The target is a DNA-binding helix-turn-helix protein from Lachnospiraceae, or possibly one domain of it: MKKKYPVIDIKKTGQNIKHIMQMRRMTVKDVQEFLELSTPQSIYHWFDGRNLPTVDNLYALSELFRVPVDALIIGNREFEYGYLEGAAYQRVIIYYQKIMQLKAG

The starting binder is a nanobody, numbered sequentially along its chain: EVQLVESGGGLVQAGGSLRLSCAASGFTITNAYMTWYRQAPGKEREWVAAIFASGNTNYADSVKGRFTISRDNSKNTVYLQMNSLKPEDTAVYYCNVLRYRKGVGVFNYWGQGTQVTVSS

Modelled complex:
Amino acid sequence: MKKKYPVIDIKKTGQNIKHIMQMRRMTVKDVQEFLELSTPQSIYHWFDGRNLPTVDNLYALSELFRVPVDALIIGNREFEYGYLEGAAYQRVIIYYQKIMQLKAG
Amino acid sequence: EVQLVESGGGLVQAGGSLRLSCAASGFTITNAYMTWYRQAPGKEREWVAAIFASGNTNYADSVKGRFTISRDNSKNTVYLQMNSLKPEDTAVYYCNVLRYRKGVGVFNYWGQGTQVTVSS
Repeated sequence: MKKKYPVIDIKKTGQNIKHIMQMRRMTVKDVQEFLELSTPQSIYHWFDGRNLPTVDNLYALSELFRVPVDALIIGNREFEYGYLEGAAYQRVIIYYQKIMQLKAG
Repeated sequence: EVQLVESGGGLVQAGGSLRLSCAASGFTITNAYMTWYRQAPGKEREWVAAIFASGNTNYADSVKGRFTISRDNSKNTVYLQMNSLKPEDTAVYYCNVLRYRKGVGVFNYWGQGTQVTVSS
């Protein structure tokens, strides 16, 4: 039986990007200039949950933050966790967290 | 052709200083995210320090207070001033550029590295 339709949580996605920037001490100006945005408004709209970054911006941010694009997007999607319960599930979670931590610097 | 050429490495006593240079060609560093990495034998390459076009800088905890990243846009060159060097700083140091170009893509280039050896 399939779970509910996967949906991106726009507000949580924007807050996740903001949180990563804070942890890495990156300012809105840093990201604005890296992405060659004429104003910082798109970035603040991400934070406010008004807009998602474009796919192009997400790809560039994944390189800048050195995390997978999937780590930037927050939604309601669940894997079949019953199938991955126990040690296998823990290894997947630990691996993903380690990649994010090691690449963060 | 984009190139990064590191220089300034060498053998130095613990407590000493070195200044590494990364000369860039084929692009201007004015809008680039420039980073120093290092790799000791048998270890993974680790992030050391970064500088944004804005001038904002960040450092790994292990080098904070001892290392300073800086840039000279007129020379298209990034520097890493390394003070109070320790034997654990021994590594090959690599310069890296990450540059986003709207509508084109993301460019990620590495230099060949320069060896830093800190003797006790």

Every structure and binding outcome here is computed rather than measured.

The first candidate swaps Phe52→Gln in CDR2 and Gly103→Asp in CDR3. It is predicted to fall far short of the starting design, our incumbent. Phe52 rests against the target's Met26 and Asp30, while Gly103 has no steady partner. With both replaced, the model cannot place the binder reliably. Losing the aromatic ring could be responsible, but so could putting a charge in the loop.

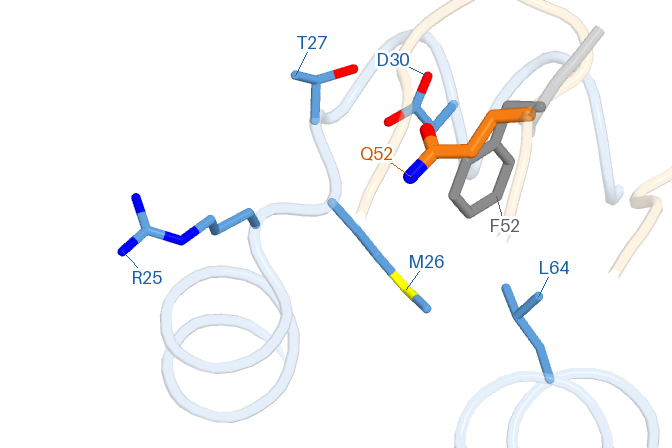
Phe52→Gln near target Met26 and Asp30, with the variant laid onto the earlier pose, the old side chain gray, the new one orange and target residues blue. In every panel, a dashed line is a polar contact in that particular model; the discussion ignores those that don't recur across predictions.

Next come Tyr100→Arg and Val104→Gly, both in CDR3. By the model's reckoning, this variant binds more strongly and becomes the incumbent. Tyr100 lay against the target's Phe34, Leu35 and Ala60. Arginine keeps Ala60, reaches Glu36, hydrogen-bonds to Asn57 and the Leu35 backbone, and forms a salt bridge with Asp56. A positive charge plausibly suits this acidic patch. The binder's Gly104 only grazes Asp56, but its neighbor Gly105 gains a backbone hydrogen bond there, so either swap may contribute.

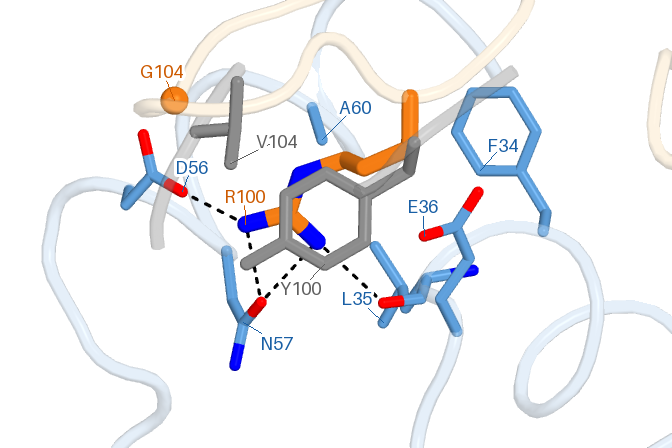
Tyr100→Arg and Val104→Gly, with target Phe34, Leu35, Glu36, Asp56, Asn57 and Ala60.

Further along CDR3, we try Val106→Met. It would seem that this leaves predicted affinity lower. Methionine keeps valine's contacts with the target's Phe34, Ala60 and Glu63 and adds the target's Tyr59. Yet the binder's Arg100 and Gly105 both lose their bonds to target Asp56. The longer side chain may shift the loop, buying a little packing at the expense of its polar anchors.

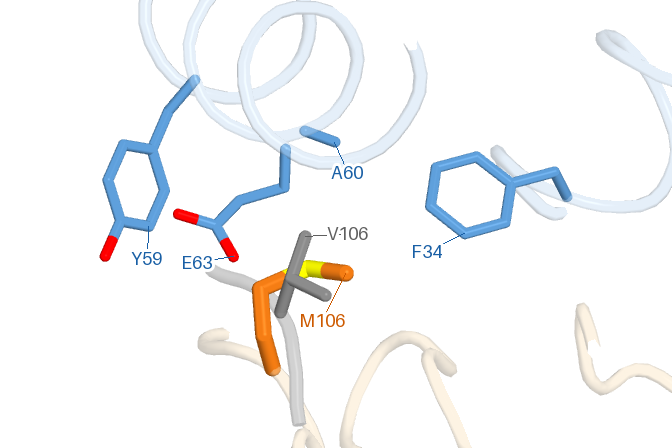
Val106→Met, with target Phe34, Tyr59, Ala60 and Glu63.

Now take Phe52→Ile in CDR2 with Arg100→Lys in CDR3. According to the prediction, the pair makes the binder far worse at holding the target. Both swaps look conservative, one staying hydrophobic and the other positive, yet no dependable pose emerges. This candidate alone cannot tell us whether the trouble lies at the target's Met26, where the ring sat, or around its Asp56.

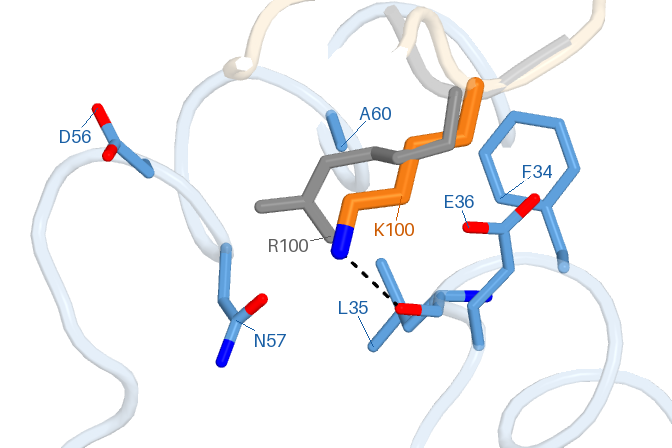
Arg100→Lys, with target Leu35, Glu36, Asp56 and Asn57.

The following candidate makes two CDR2 swaps, Phe52→Tyr and Asn56→Gly. With the incumbent as the baseline, they lower predicted affinity sharply. Both original residues touch the target's Asp30, with Asn56 supplying a hydrogen bond. Tyrosine adds a hydroxyl to the ring, and glycine removes the hydrogen-bonding side chain altogether. The model finds no convincing placement, so we cannot separate their effects.

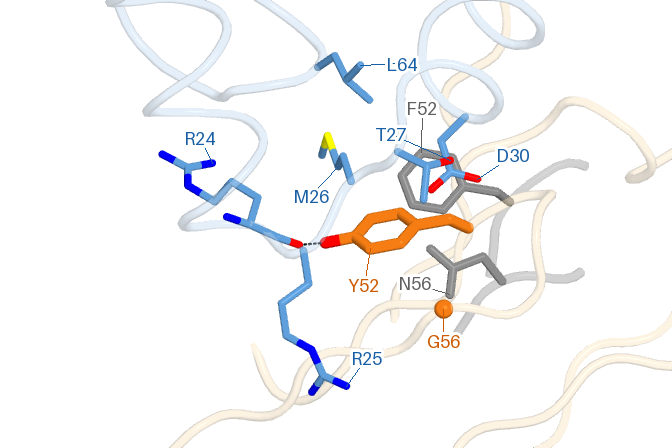
Phe52→Tyr and Asn56→Gly, with target Arg25, Met26 and Asp30.

Back in CDR3, we have Gly105→Ser and Val106→Ala. The binder bearing them badly underperforms the incumbent in the model. Glycine's backbone hydrogen bond to the target's Asp56 disappears, and serine merely brushes the target's Tyr59. Alanine retains Glu63 but loses valine's contacts with Phe34 and Ala60. The loop may need glycine's flexibility, valine's bulk, or both.

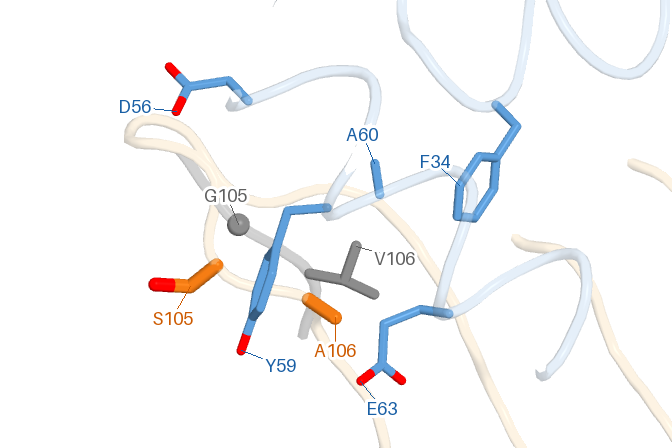
Gly105→Ser and Val106→Ala, with target Phe34, Asp56, Tyr59, Ala60 and Glu63.

Consider Tyr33→Lys in CDR1 together with Asn56→Pro in CDR2. By the model's reckoning, this is a much weaker binder, and its pose is unresolved. Tyr33 lay on the target's Phe34 and Leu64, a greasy surface unlikely to welcome a charge. Proline restricts the backbone and cannot reproduce asparagine's hydrogen bond to target Asp30. Either could account for the loss.

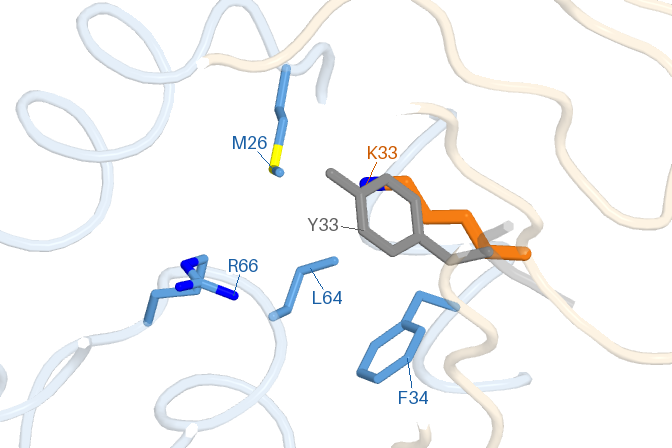
Tyr33→Lys, with target Met26, Phe34, Leu64 and Arg66.

Then comes Asn56→Lys by itself. This CDR2 swap appears to leave predicted affinity higher, and the candidate becomes the incumbent. Lysine still lies against the target's Asp30, but replaces asparagine's hydrogen bond with a salt bridge and also bonds to the Arg25 backbone. The binder's Ser54 gives up its hydrogen bonds to target Asp30 and Glu33. A long, positive side chain beside the acid seems to be worth that price.

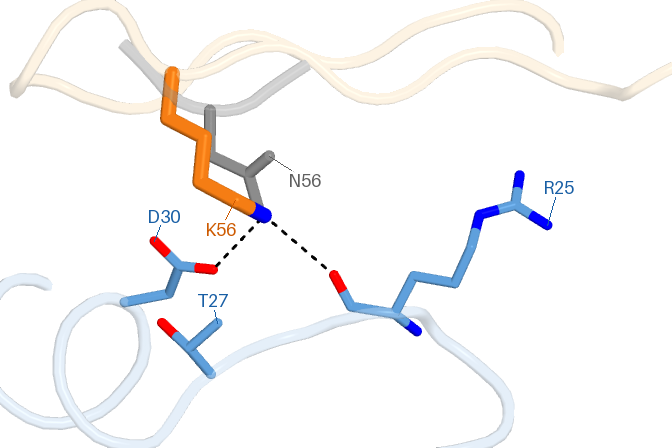
Asn56→Lys, with target Arg25, Thr27 and Asp30.

From there we try Lys56→Arg in CDR2 and Asn108→Arg in CDR3. According to the prediction, the binder holds the target better still, so both swaps carry forward. Arg56 makes the same contacts as lysine. Asn108 had a hydrogen bond to the target's Glu63, whereas arginine forms a salt bridge with it and bonds to its backbone. That new charge pair is the more visible explanation, although neither swap is tested alone.

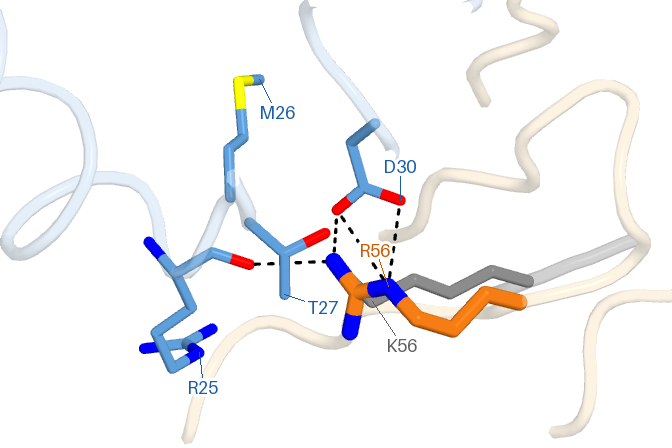
Lys56→Arg, with target Arg25, Met26, Thr27 and Asp30.

The next candidate changes two CDR2 neighbors, Thr57→Ala and Asn58→Glu. Against the new incumbent, they lower predicted affinity steeply. Position 57 has no lasting contact before or after. Asn58 hydrogen-bonds to the backbone of the target's Arg24 and Arg25, and glutamate trades those bonds for a salt bridge with Arg24. The binder's Tyr59 also loses its backbone bond to Arg25, suggesting that this edge of the interface has slipped.

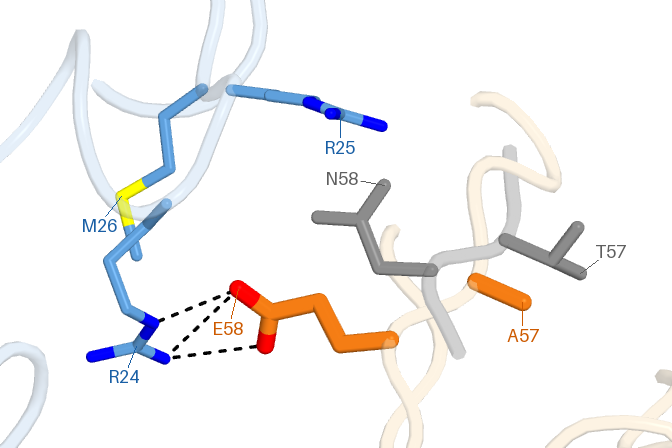
Thr57→Ala and Asn58→Glu, with target Arg24, Arg25 and Met26.

Asn58→Glu returns, this time with Thr30→Ser in CDR1. The binder bearing them is predicted to trail the incumbent by a wide margin. Neither threonine nor serine engages the target steadily. Glutamate again pairs with target Arg24 in place of the backbone bonds, while the binder's Tyr33 leaves target Met26 and its Tyr37 leaves Arg66. Suspicion falls on the shared swap.

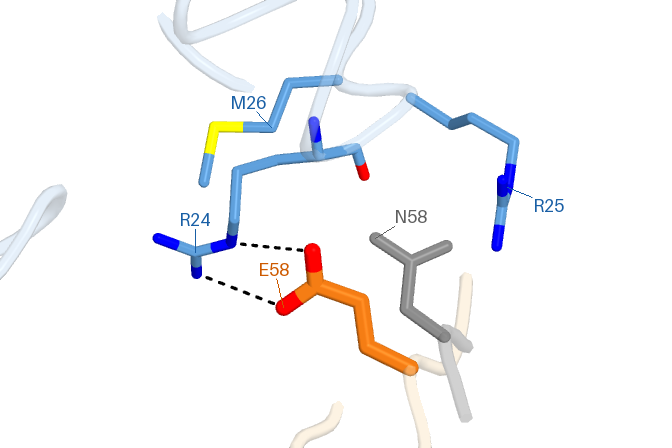
Asn58→Glu, with target Arg24, Arg25 and Met26.

Now we combine Asn58→Trp in CDR2 with Arg100→Val in CDR3. The model reckons this a far weaker binder and cannot settle on a pose. Tryptophan puts a bulky ring where a small amide met the target's backbone. Valine has neither the reach nor the charge to pair with target Asp56. Two polar anchors change at once, so the blame remains undivided.

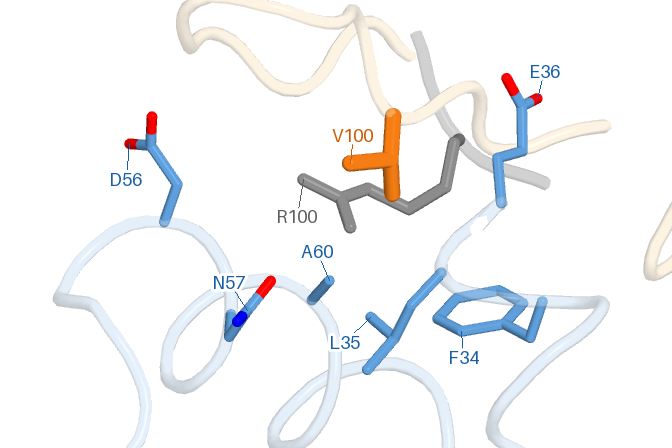
Arg100→Val, with target Phe34, Leu35, Glu36, Asp56 and Asn57.

Another candidate pairs Ile29→Leu in CDR1 with Asn58→Glu. It would seem that these leave modelled affinity lower. Position 29 stays out of steady contact. Glutamate now forms its salt bridge with the target's Arg25, but asparagine's backbone bonds are still lost, as is the one from the binder's Tyr59. The drop is milder than in the earlier glutamate candidates, and the contacts do not establish why.

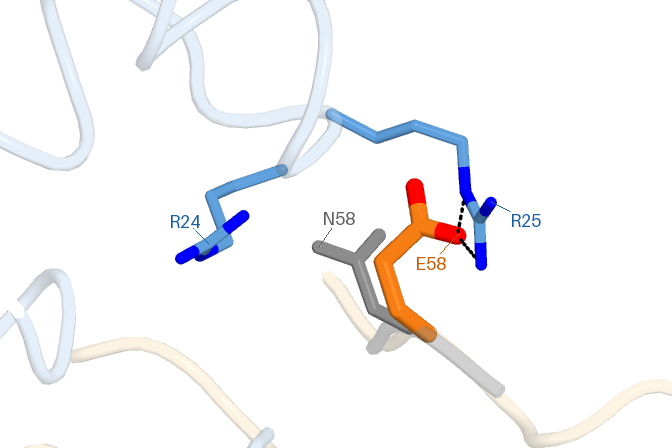
Asn58→Glu, with target Arg24 and Arg25.

We turn to Phe52→Leu and Ser54→Met, both in CDR2. The prediction has them making the binder much worse at holding the target. Leucine keeps the target's Asp30 but loses Met26. Serine scarcely met target Glu33, whereas methionine lies against it and Lys29 and adds a backbone hydrogen bond. Those gains evidently do not compensate. The phenylalanine ring may fit especially well against Met26, though it is never replaced alone.

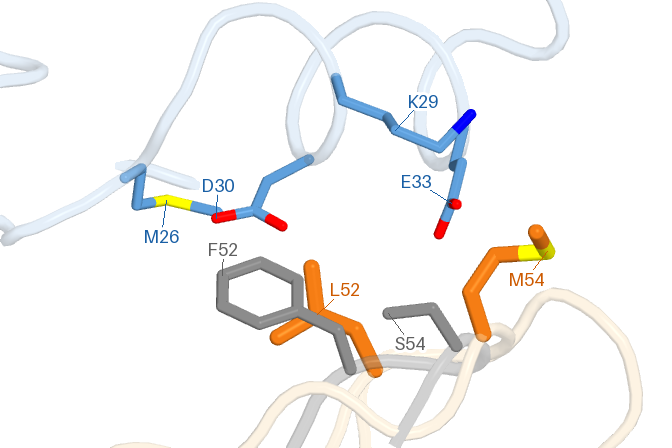
Phe52→Leu and Ser54→Met, with target Met26, Lys29, Asp30 and Glu33.

Here is Asn58→Glu with no companion. Relative to the incumbent, it lowers predicted affinity greatly, so this swap suffices for a large loss. The salt bridge to target Arg24 forms, but the backbone bonds go, and even the binder's Arg100 loses its salt bridge with target Asp56. Asparagine's amide can donate hydrogen bonds to backbone carbonyls, and a charged glutamate cannot. That probably matters more here than complementing the nearby arginines.

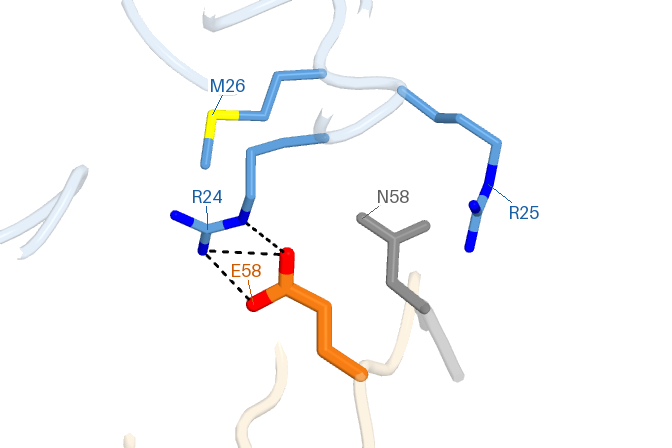
Asn58→Glu alone, with target Arg24, Arg25 and Met26.

We also try Arg100→Lys alone in CDR3. The binder bearing it is predicted to perform about like the incumbent, which stays in place. Lysine keeps the salt bridge with target Asp56, the hydrogen bond to Asn57 and the packing on Leu35, while shedding arginine's other contacts. The charge and its reach therefore seem to matter most. This also points to Phe52→Ile as the likelier culprit in the earlier pairing, although the background differs.

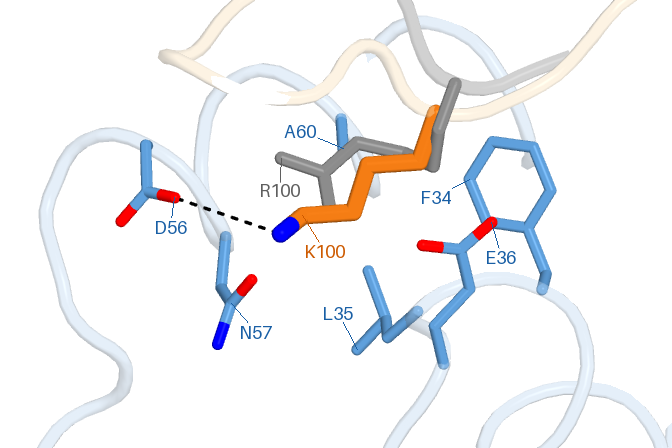
Arg100→Lys alone, with target Phe34, Leu35, Glu36, Asp56 and Asn57.

Now consider the binder's Tyr59→Arg in CDR2 with Gly105→Asp in CDR3. By the model's reckoning, this variant binds far more weakly. Position 59 keeps its hydrogen bond to target Arg25, which runs through the binder's backbone. Position 105 loses its bond to target Asp56 and finds no stable replacement. Aspartate may be repelled by that acid or may distort the loop, as serine may have done, but the arginine could also contribute.

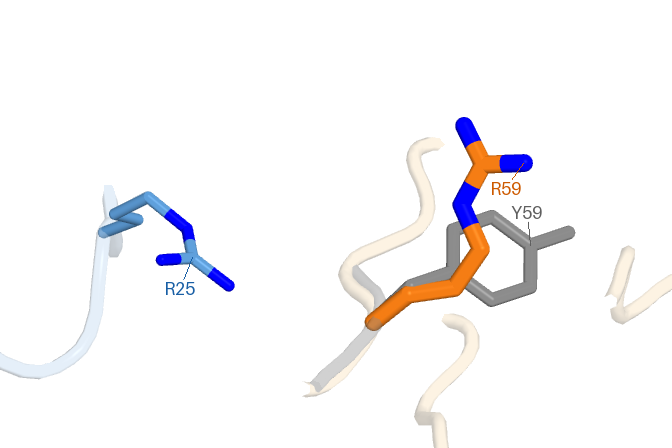
Tyr59→Arg, with target Arg25.

The best design overall is thus the incumbent carrying Asn56→Arg, Tyr100→Arg, Val104→Gly and Asn108→Arg. It is predicted to bind far better than the starting nanobody, with moderate confidence in the modelled interface.

Its sequence is: EVQLVESGGGLVQAGGSLRLSCAASGFTITNAYMTWYRQAPGKEREWVAAIFASGRTNYADSVKGRFTISRDNSKNTVYLQMNSLKPEDTAVYYCNVLRRRKGGGVFRYWGQGTQVTVSS

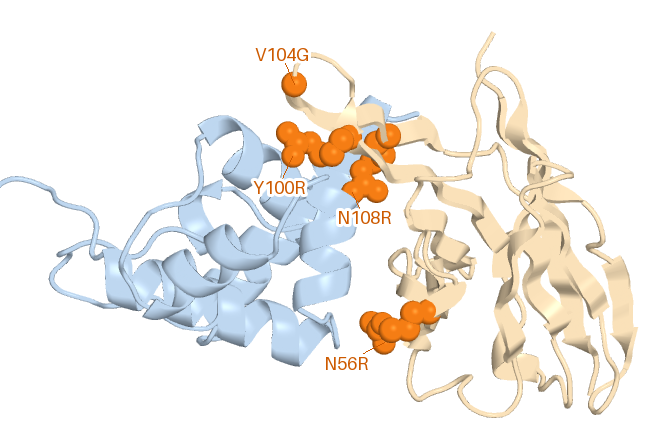
The whole final complex, with the target pale blue, the binder pale orange and the side chains that differ from the start shown as orange spheres.

So what does this target want? The predictions favor long, positive side chains facing three of its acids: binder position 56 opposite Asp30, 100 opposite Asp56, and 108 opposite Glu63. Arginine or lysine serves at the first two, while the evidence for Arg108 comes from a paired swap.

Around those charges, they favor keeping the binder's hydrophobic contacts: Phe52 on target Met26, Tyr33 on Met26 and Leu64, Leu98 on Phe34 and Leu64, and a compact Val106 on Ala60 and Glu63. They also favor the binder's Asn58 for bonding to the backbone of target Arg24 and Arg25, and its Gly105 for approaching target Asp56.

The clearest swaps to avoid are glutamate at binder position 58 and methionine at 106. Replacing Phe52, Tyr33 or Gly105 also looks risky, though those were only changed in pairs. In these predictions, an extra contact or salt bridge is a poor bargain when it costs the binder its hydrogen bonds along the target's Arg24 and Arg25 or its hold on Asp56.